# Reshaping a minibinder for a DUF86 domain-containing protein

A tyrosine on a loop, next to a phenylalanine, marks this site on the target, a DUF86 domain-containing protein. Nearby helices add hydrophobic and charged side chains.

Target: MPERDFKLFIIDIRDCANRILDYTRGKSFEEFIKNQMLIDAVVRNLEIIGEATKNLPDKIKLKYPRIEWRKIAGLRDIVIHGYFRIDYEILWDIIQNKIPDLAIKILEVLKGETEDGR

Starting 93-residue minibinder: SEEEDERALREFRELIIRILRLPDDDDDPERRRLRERASEVFGRMSLDVRKLVFDLMLEAPVDHREGRLEQAEARVRRFLPPVRRFNEEARRQ

Computed backbone of the complex, before any changes:
């Protein structure tokens, strides 16, 4: 029962990663920092990604070690300003250089777990 | 400058270690004060150094939540290699 629920967390990660990419497609850094609604939407989706990752079973994380699960889980704790506030340049770096890689890799996880479960 | 990055990184490390040693309570005035100072110090670093510090920091909260305070502190202490190498590594990312 709990193991079947984990696919929903993988789907959440995929959907939120793609949503960030869709929202920011074609925008420059200067456009990003001037749009508070966009910033808030990105931050919210990053929070969901981190929370969903915390809920994944360890066996899934061990099966797909090319994803940096611990770093993704820790992202939520920092984004909510638990230790320090990140700036827009760091947020933009996450969007440009981390989220596309996650979006690709999470598809491999979904494929592997969906095909096995069917 | 490299000297400014080194001073900021050293101060940031110590601030984060102090935060890790406090109860995880957002209403604690000392924890809030340390977070504000850590945020200011983080912002003084060059962008390349901030990117690397951020990346290294991502696992410390997980270690802390899992009850491994010594591991969380050790991870934070490790991100003081010589600033020159640190800056070079940050640029590759």
């Amino acid at each position: 029962m709990p193991e079947r629920d984990f696919k929903l967390f993988i789907i959440d990660i995929r959907d939120c990663a793609n949503r960030i990419l869709d929202y920011t497609r074609g925008k420059s850094f200067e456009e990003f920092i001037k749009n508070q609604m966009l910033i808030d939407a990105v931050v919210r989706n990053l929070e969901i990604i981190g929370e969903a990752t915390k809920n994944l079973p360890d066996k899934i994380k061990l099966k797909y070690p090319r994803i940096e699960w611990r770093k993704i889980a820790g992202l939520r704790d920092i984004v909510i300003h638990g230790y320090f506030r990140i700036d827009y340049e760091i947020l933009w770096d996450i969007i440009q250089n981390k989220i596309p890689d996650l979006a690709i890799k999470i598809l491999e996880v979904l494929k592997g777990e969906t095909e096995d479960g069917r | 400058s490299e000297e400014e990055d080194e001073r900021a990184l050293r101060e940031f490390r110590e601030l984060i270690i102090r935060i890790l040693r406090l109860p995880d309570d957002d209403d604690d005035p000392e924890r809030r004060r340390l977070r504000e100072r850590a945020s200011e110090v983080f912002g003084r670093m060059s962008l390349d150094v901030r990117k690397l510090v951020f990346d290294l920091m991502l696992e410390a909260p997980v270690d802390h939540r899992e009850g491994r305070l010594e591991q969380a502190e050790a991870r934070v202490r490790r991100f003081l290699p010589p600033v020159r190498r640190f800056n070079e590594e940050a640029r590759r990312q």

All structures and binding outcomes here come from computer prediction, not measurement. Each variant is made from, and compared with, the best design so far, called the incumbent. Its mutations carry forward only if it becomes the new incumbent. Mutated residues always belong to the binder.

## R50K/L58K/D63G

In binder helix 3, Arg50 pairs with target Asp87 and Glu89, Leu58 rests against target Lys71 and Leu75, and Asp63 pairs with target Arg70. What does R50K/L58K/D63G do?

Prediction: It is expected to reduce affinity sharply. Lys50 keeps the salt bridges, but Lys58 leaves target Leu75 and Gly63 loses Arg70. A charge beside hydrophobic surface and a missing ion pair may both contribute.

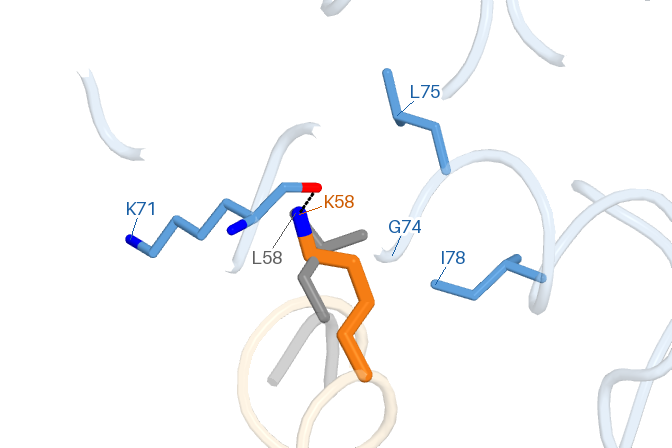
L58K, with the old side chain gray, the new one orange, and target Lys71, Gly74, Leu75 and Ile78 blue. The close-ups each come from a single predicted structure, whose polar contacts are dashed; the text follows the consensus of the predictions, so the two can differ.

## F12Y/E36M

Phe12 in helix 1 touches target Phe84, and Glu36 in helix 2 pairs with target Arg85. How does F12Y/E36M fare?

Prediction: Computed affinity falls steeply. Tyr12 still meets Phe84, while Met36 loses Arg85. The added hydroxyl may suit this nonpolar contact poorly, though neither mutation is tested alone.

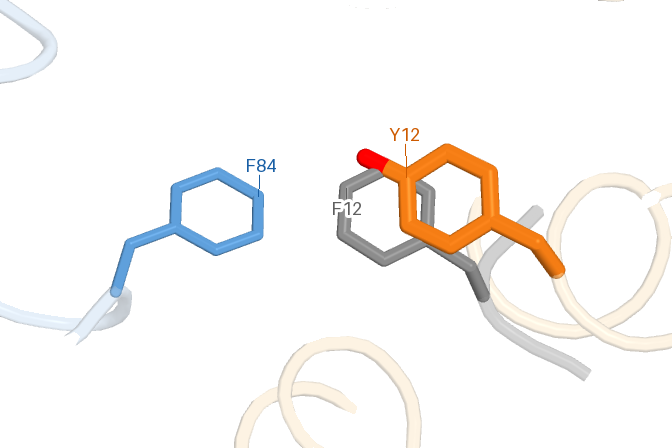
F12Y beside target Phe84.

## F54R/D63P/R65E

In helix 3, Phe54 sits among target Leu75, Ile78, Ile86, Ile90 and Ile94, while Asp63 and Arg65 pair with target Arg70 and Asp77, respectively. What follows from F54R/D63P/R65E?

Prediction: Binding is predicted to weaken greatly, and the binder cannot be placed reliably. Burying a charge and putting proline in a helix are plausible causes.

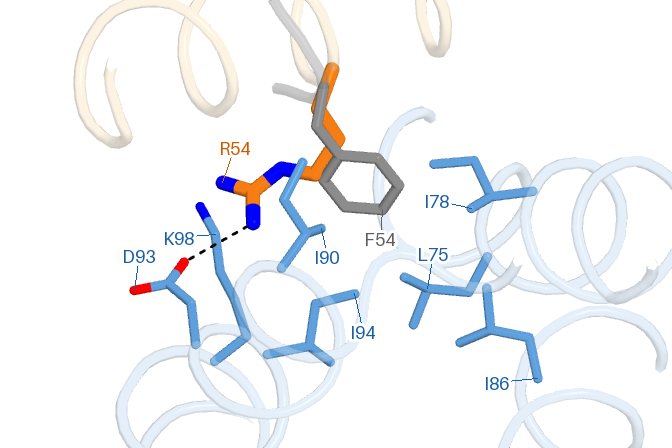
F54R with target Leu75, Ile78, Ile86, Ile90 and Ile94.

## R35Q/P61V

Arg35 in helix 2 lies against target Gly82 and Tyr83, and Pro61 in helix 3 against target Asp77, Ile78 and Tyr83. What comes of R35Q/P61V?

Prediction: Modelled affinity rises, making this the incumbent. Gln35 hydrogen-bonds to the backbone of target His81 and Gly82, and Val61 adds contact with target Gly74. The gain could reflect better anchoring of the loop, a more regular helix without proline, or both.

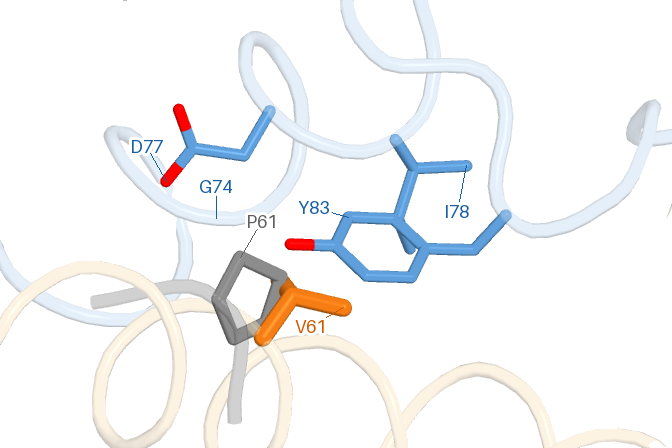
P61V among target Gly74, Asp77, Ile78 and Tyr83.

## F12S/L20V/E36D

In helix 1, Phe12 meets target Phe84 and Leu20 meets target Tyr83, while Glu36 in helix 2 now only grazes target Arg85. What happens with F12S/L20V/E36D?

Prediction: Expected affinity drops heavily. Val20 retains Tyr83 and Asp36 pairs with Arg85, but Ser12 loses Phe84. The missing aromatic packing seems the likeliest cause.

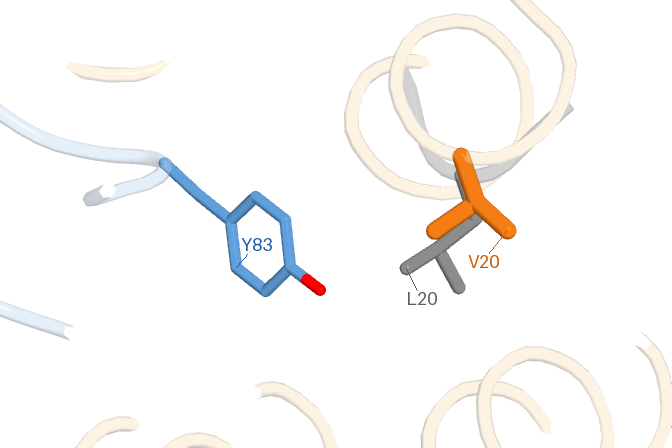
L20V next to target Tyr83.

## E36D/F42K/L58H

Glu36 brushes target Arg85, Phe42 in helix 2 contacts target Phe84 and Ile90, and Leu58 touches target Lys71, Gly74 and Leu75. How does E36D/F42K/L58H compare?

Prediction: It is predicted to weaken binding severely. Asp36 pairs with Arg85, Lys42 trades Ile90 for a salt bridge to target Asp87, and His58 hydrogen-bonds to the Lys71 backbone. These polar contacts probably cannot replace hydrophobic packing.

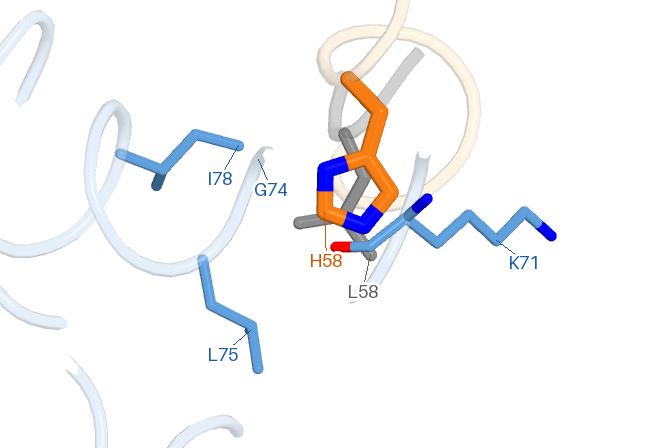
L58H amid target Lys71, Gly74, Leu75 and Ile78.

## F42V/R50W/D55V

Phe42 leans on target Phe84 and Ile90, Arg50 pairs with target Asp87 and Glu89, and Asp55 with target Lys71. What is the effect of F42V/R50W/D55V?

Prediction: Computed affinity falls far below the incumbent's, and no dependable binding arrangement emerges. Shrinking a hydrophobic side chain while removing complementary charges may be responsible.

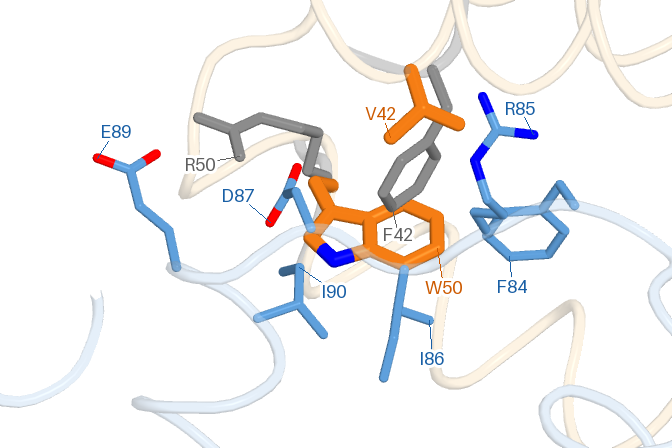
F42V/R50W, overlaid on the incumbent's pose, near target Phe84, Asp87, Glu89 and Ile90.

## E36D/S39T

In helix 2, Glu36 skims target Arg85, and Ser39 hydrogen-bonds to that arginine's backbone. What does E36D/S39T bring?

Prediction: Modelled affinity is about the same, so the incumbent stays. Thr39 preserves the hydrogen bond, as suits another small hydroxyl side chain. Asp36 pairs with Arg85, while binder Arg65 loses its salt bridge to target Asp77.

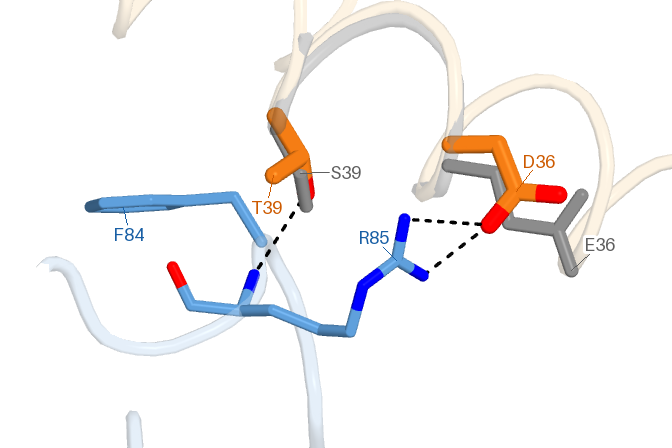
E36D/S39T by target Phe84 and Arg85.

## R13Q/S39T/V62T

Arg13 in helix 1 has no lasting target contact, Ser39 holds the backbone of target Arg85, and Val62 in helix 3 touches target Arg70 and Ala73. How does R13Q/S39T/V62T turn out?

Prediction: This variant is expected to enhance affinity and becomes the incumbent. Thr62 hydrogen-bonds to the backbone of target Arg70 and Gly74. That plausibly explains the gain, since Thr39 keeps the existing contacts and Gln13 makes none, but V62T is not isolated.

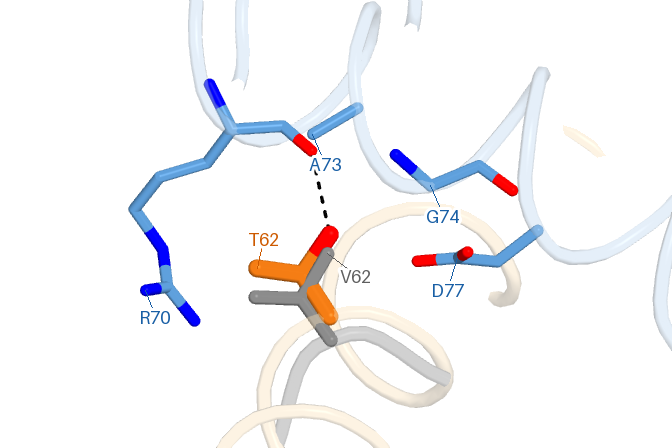
V62T with target Arg70, Ala73, Gly74 and Asp77.

## E2D/E36D

Neither Glu2 in helix 1 nor Glu36 now contacts the target steadily. What happens when E2D/E36D shortens both?

Prediction: Expected affinity holds level. Asp2 stays clear of the target, and Asp36 forms a salt bridge with target Arg85, perhaps worth little because water competes for both charges.

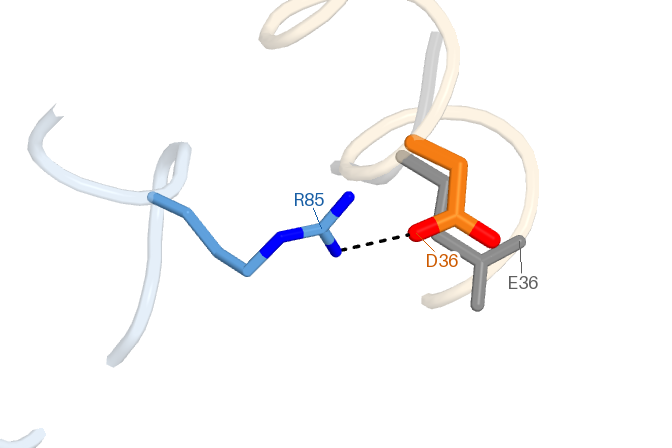
E36D beside target Arg85.

## D26P/E36D

Asp26, in a binder loop, lightly touches target Ile80 and His81, while Glu36 lacks a regular partner. What results from D26P/E36D?

Prediction: Binding is predicted to stay much the same. Pro26 gives up a contact that was probably marginal, and Asp36 again pairs with target Arg85.

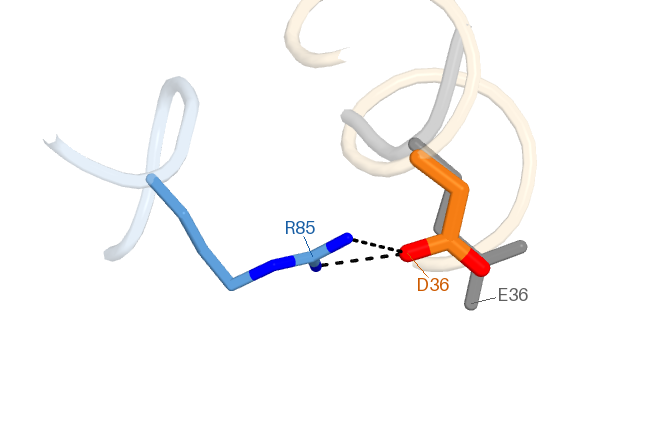
E36D and target Arg85.

## E14A/E36D/K51I

Glu14 in helix 1 and Glu36 make no persistent target contact. Lys51 in helix 3 touches target Ile90 and pairs with target Asp93. How does E14A/E36D/K51I fare?

Prediction: Computed affinity hardly moves. Asp36 pairs with target Arg85, and Ile51 keeps the packing without the Asp93 salt bridge, suggesting that this bridge is dispensable.

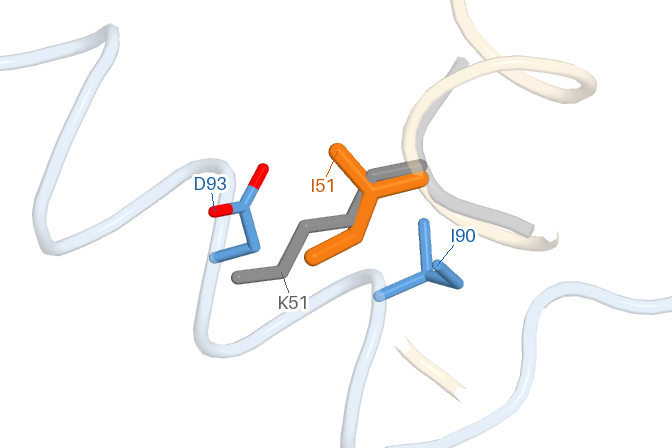
K51I against target Ile90 and Asp93.

## L58H/D63G

Leu58 sits against target Lys71 and Leu75, and Asp63 pairs with target Arg70. What does L58H/D63G do?

Prediction: It is expected to reduce affinity greatly. His58 shifts to target Gly74 and Asp77, and Gly63 loses Arg70. Every polar replacement at position 58 accompanies a large predicted loss, hinting at a hydrophobic requirement, though glycine may also loosen the helix.

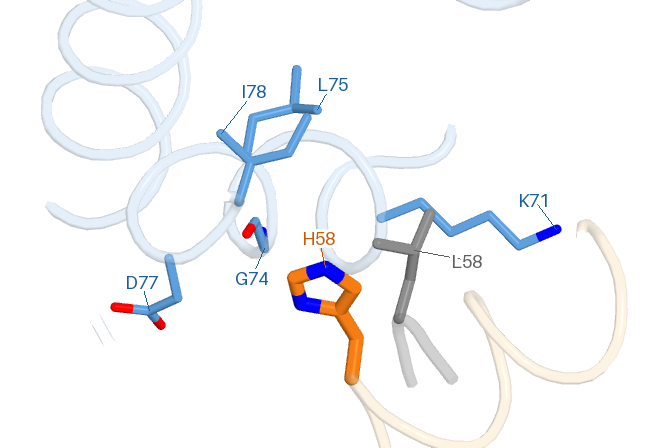
L58H with target Lys71, Gly74, Leu75, Asp77 and Ile78.

## F12Y/F54L/E59I

Phe12 touches target Phe84, Phe54 spans the target's hydrophobic patch, and Glu59 in helix 3 pairs with target Arg70. What follows from F12Y/F54L/E59I?

Prediction: Modelled affinity falls sharply. Tyr12 only brushes target Tyr83 and Phe84, Leu54 reaches just target Ile90 and Ile94, and Ile59 loses the salt bridge. Leucine may be too small for the patch, although each mutation could contribute.

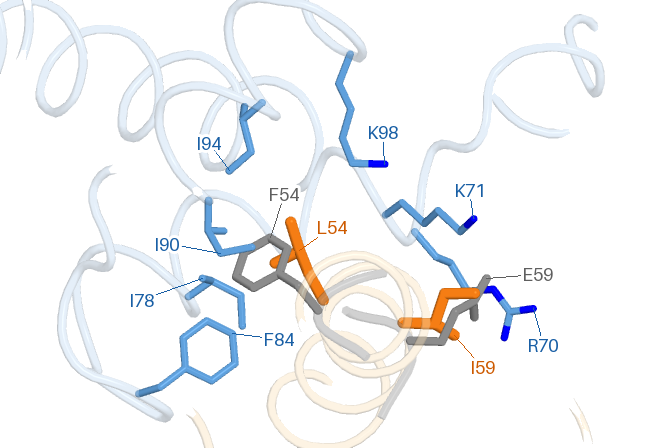
F54L/E59I with target Arg70, Lys71, Ile78, Phe84, Ile90 and Ile94.

## R31W/E36D

In helix 2, Arg31 hydrogen-bonds to the backbone of target His81, and Glu36 has no consistent contact. How does R31W/E36D compare?

Prediction: Expected affinity is essentially unchanged. Trp31 keeps the hydrogen bond and reaches target Tyr83, while Asp36 pairs with target Arg85. Binder Glu59 loses its salt bridge to target Arg70, possibly offsetting these additions.

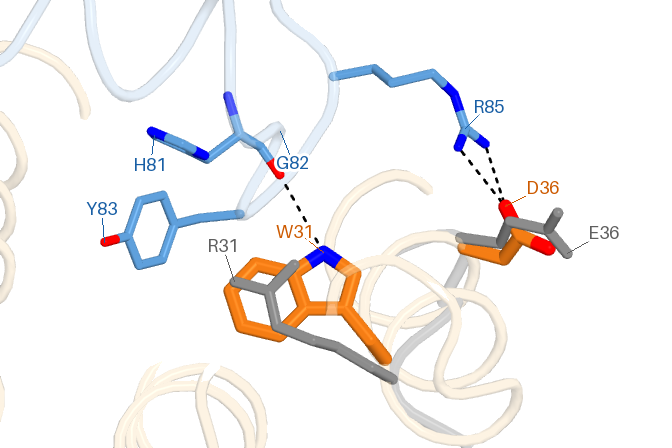
R31W/E36D near target His81, Gly82, Tyr83 and Arg85.

## T39D/T62S

Thr39 hydrogen-bonds to the target backbone at Arg85, and Thr62 does so at Arg70 and Gly74. What comes of T39D/T62S?

Prediction: The pair is predicted to weaken binding. The hydrogen bonds persist and Asp39 adds a salt bridge to Arg85, so the local contacts do not explain the decline. Elsewhere, binder Ile19 and Val61 lose target Tyr83 and Gly74, respectively, perhaps reflecting a looser fit.

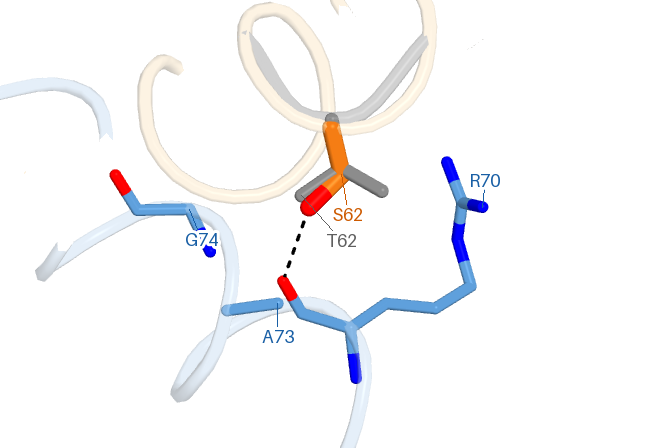
T62S beside target Arg70, Ala73 and Gly74.

## Which design comes out ahead?

The best design carries R13Q/R35Q/S39T/P61V/V62T, and its predicted affinity is far above that of the starting design.

Final sequence: SEEEDERALREFQELIIRILRLPDDDDDPERRRLQERATEVFGRMSLDVRKLVFDLMLEAVTDHREGRLEQAEARVRRFLPPVRRFNEEARRQ

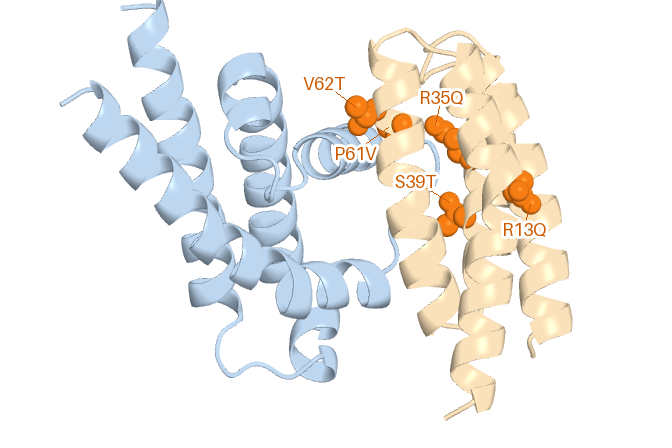
The final complex, with the target pale blue, the binder pale orange and the side chains that differ from the start as orange spheres.

## What does this target want from a binder?

The predictions favor a hydrophobic center. Binder Phe54 covers the patch around target Leu75, Ile78 and Ile90, with binder Leu58 alongside. Binder Phe12 and Phe42 flank target Phe84, and a compact valine at binder position 61 meets target Gly74 and Tyr83.

Around this center, they favor neutral polar residues that hydrogen-bond to the target backbone: Gln35, Thr39 and Thr62. The favored design also keeps complementary charges, with binder Arg50 facing target Asp87 and Glu89, and binder Asp55, Glu59 and Asp63 facing target Lys71 or Arg70. An extra salt bridge to target Arg85 brings no evident predicted gain.

The predictions argue against polar or smaller side chains at binder positions 12, 42, 54 and 58, and against glycine or proline at position 63. Because the mutations come in groups, these preferences for individual positions remain inferences.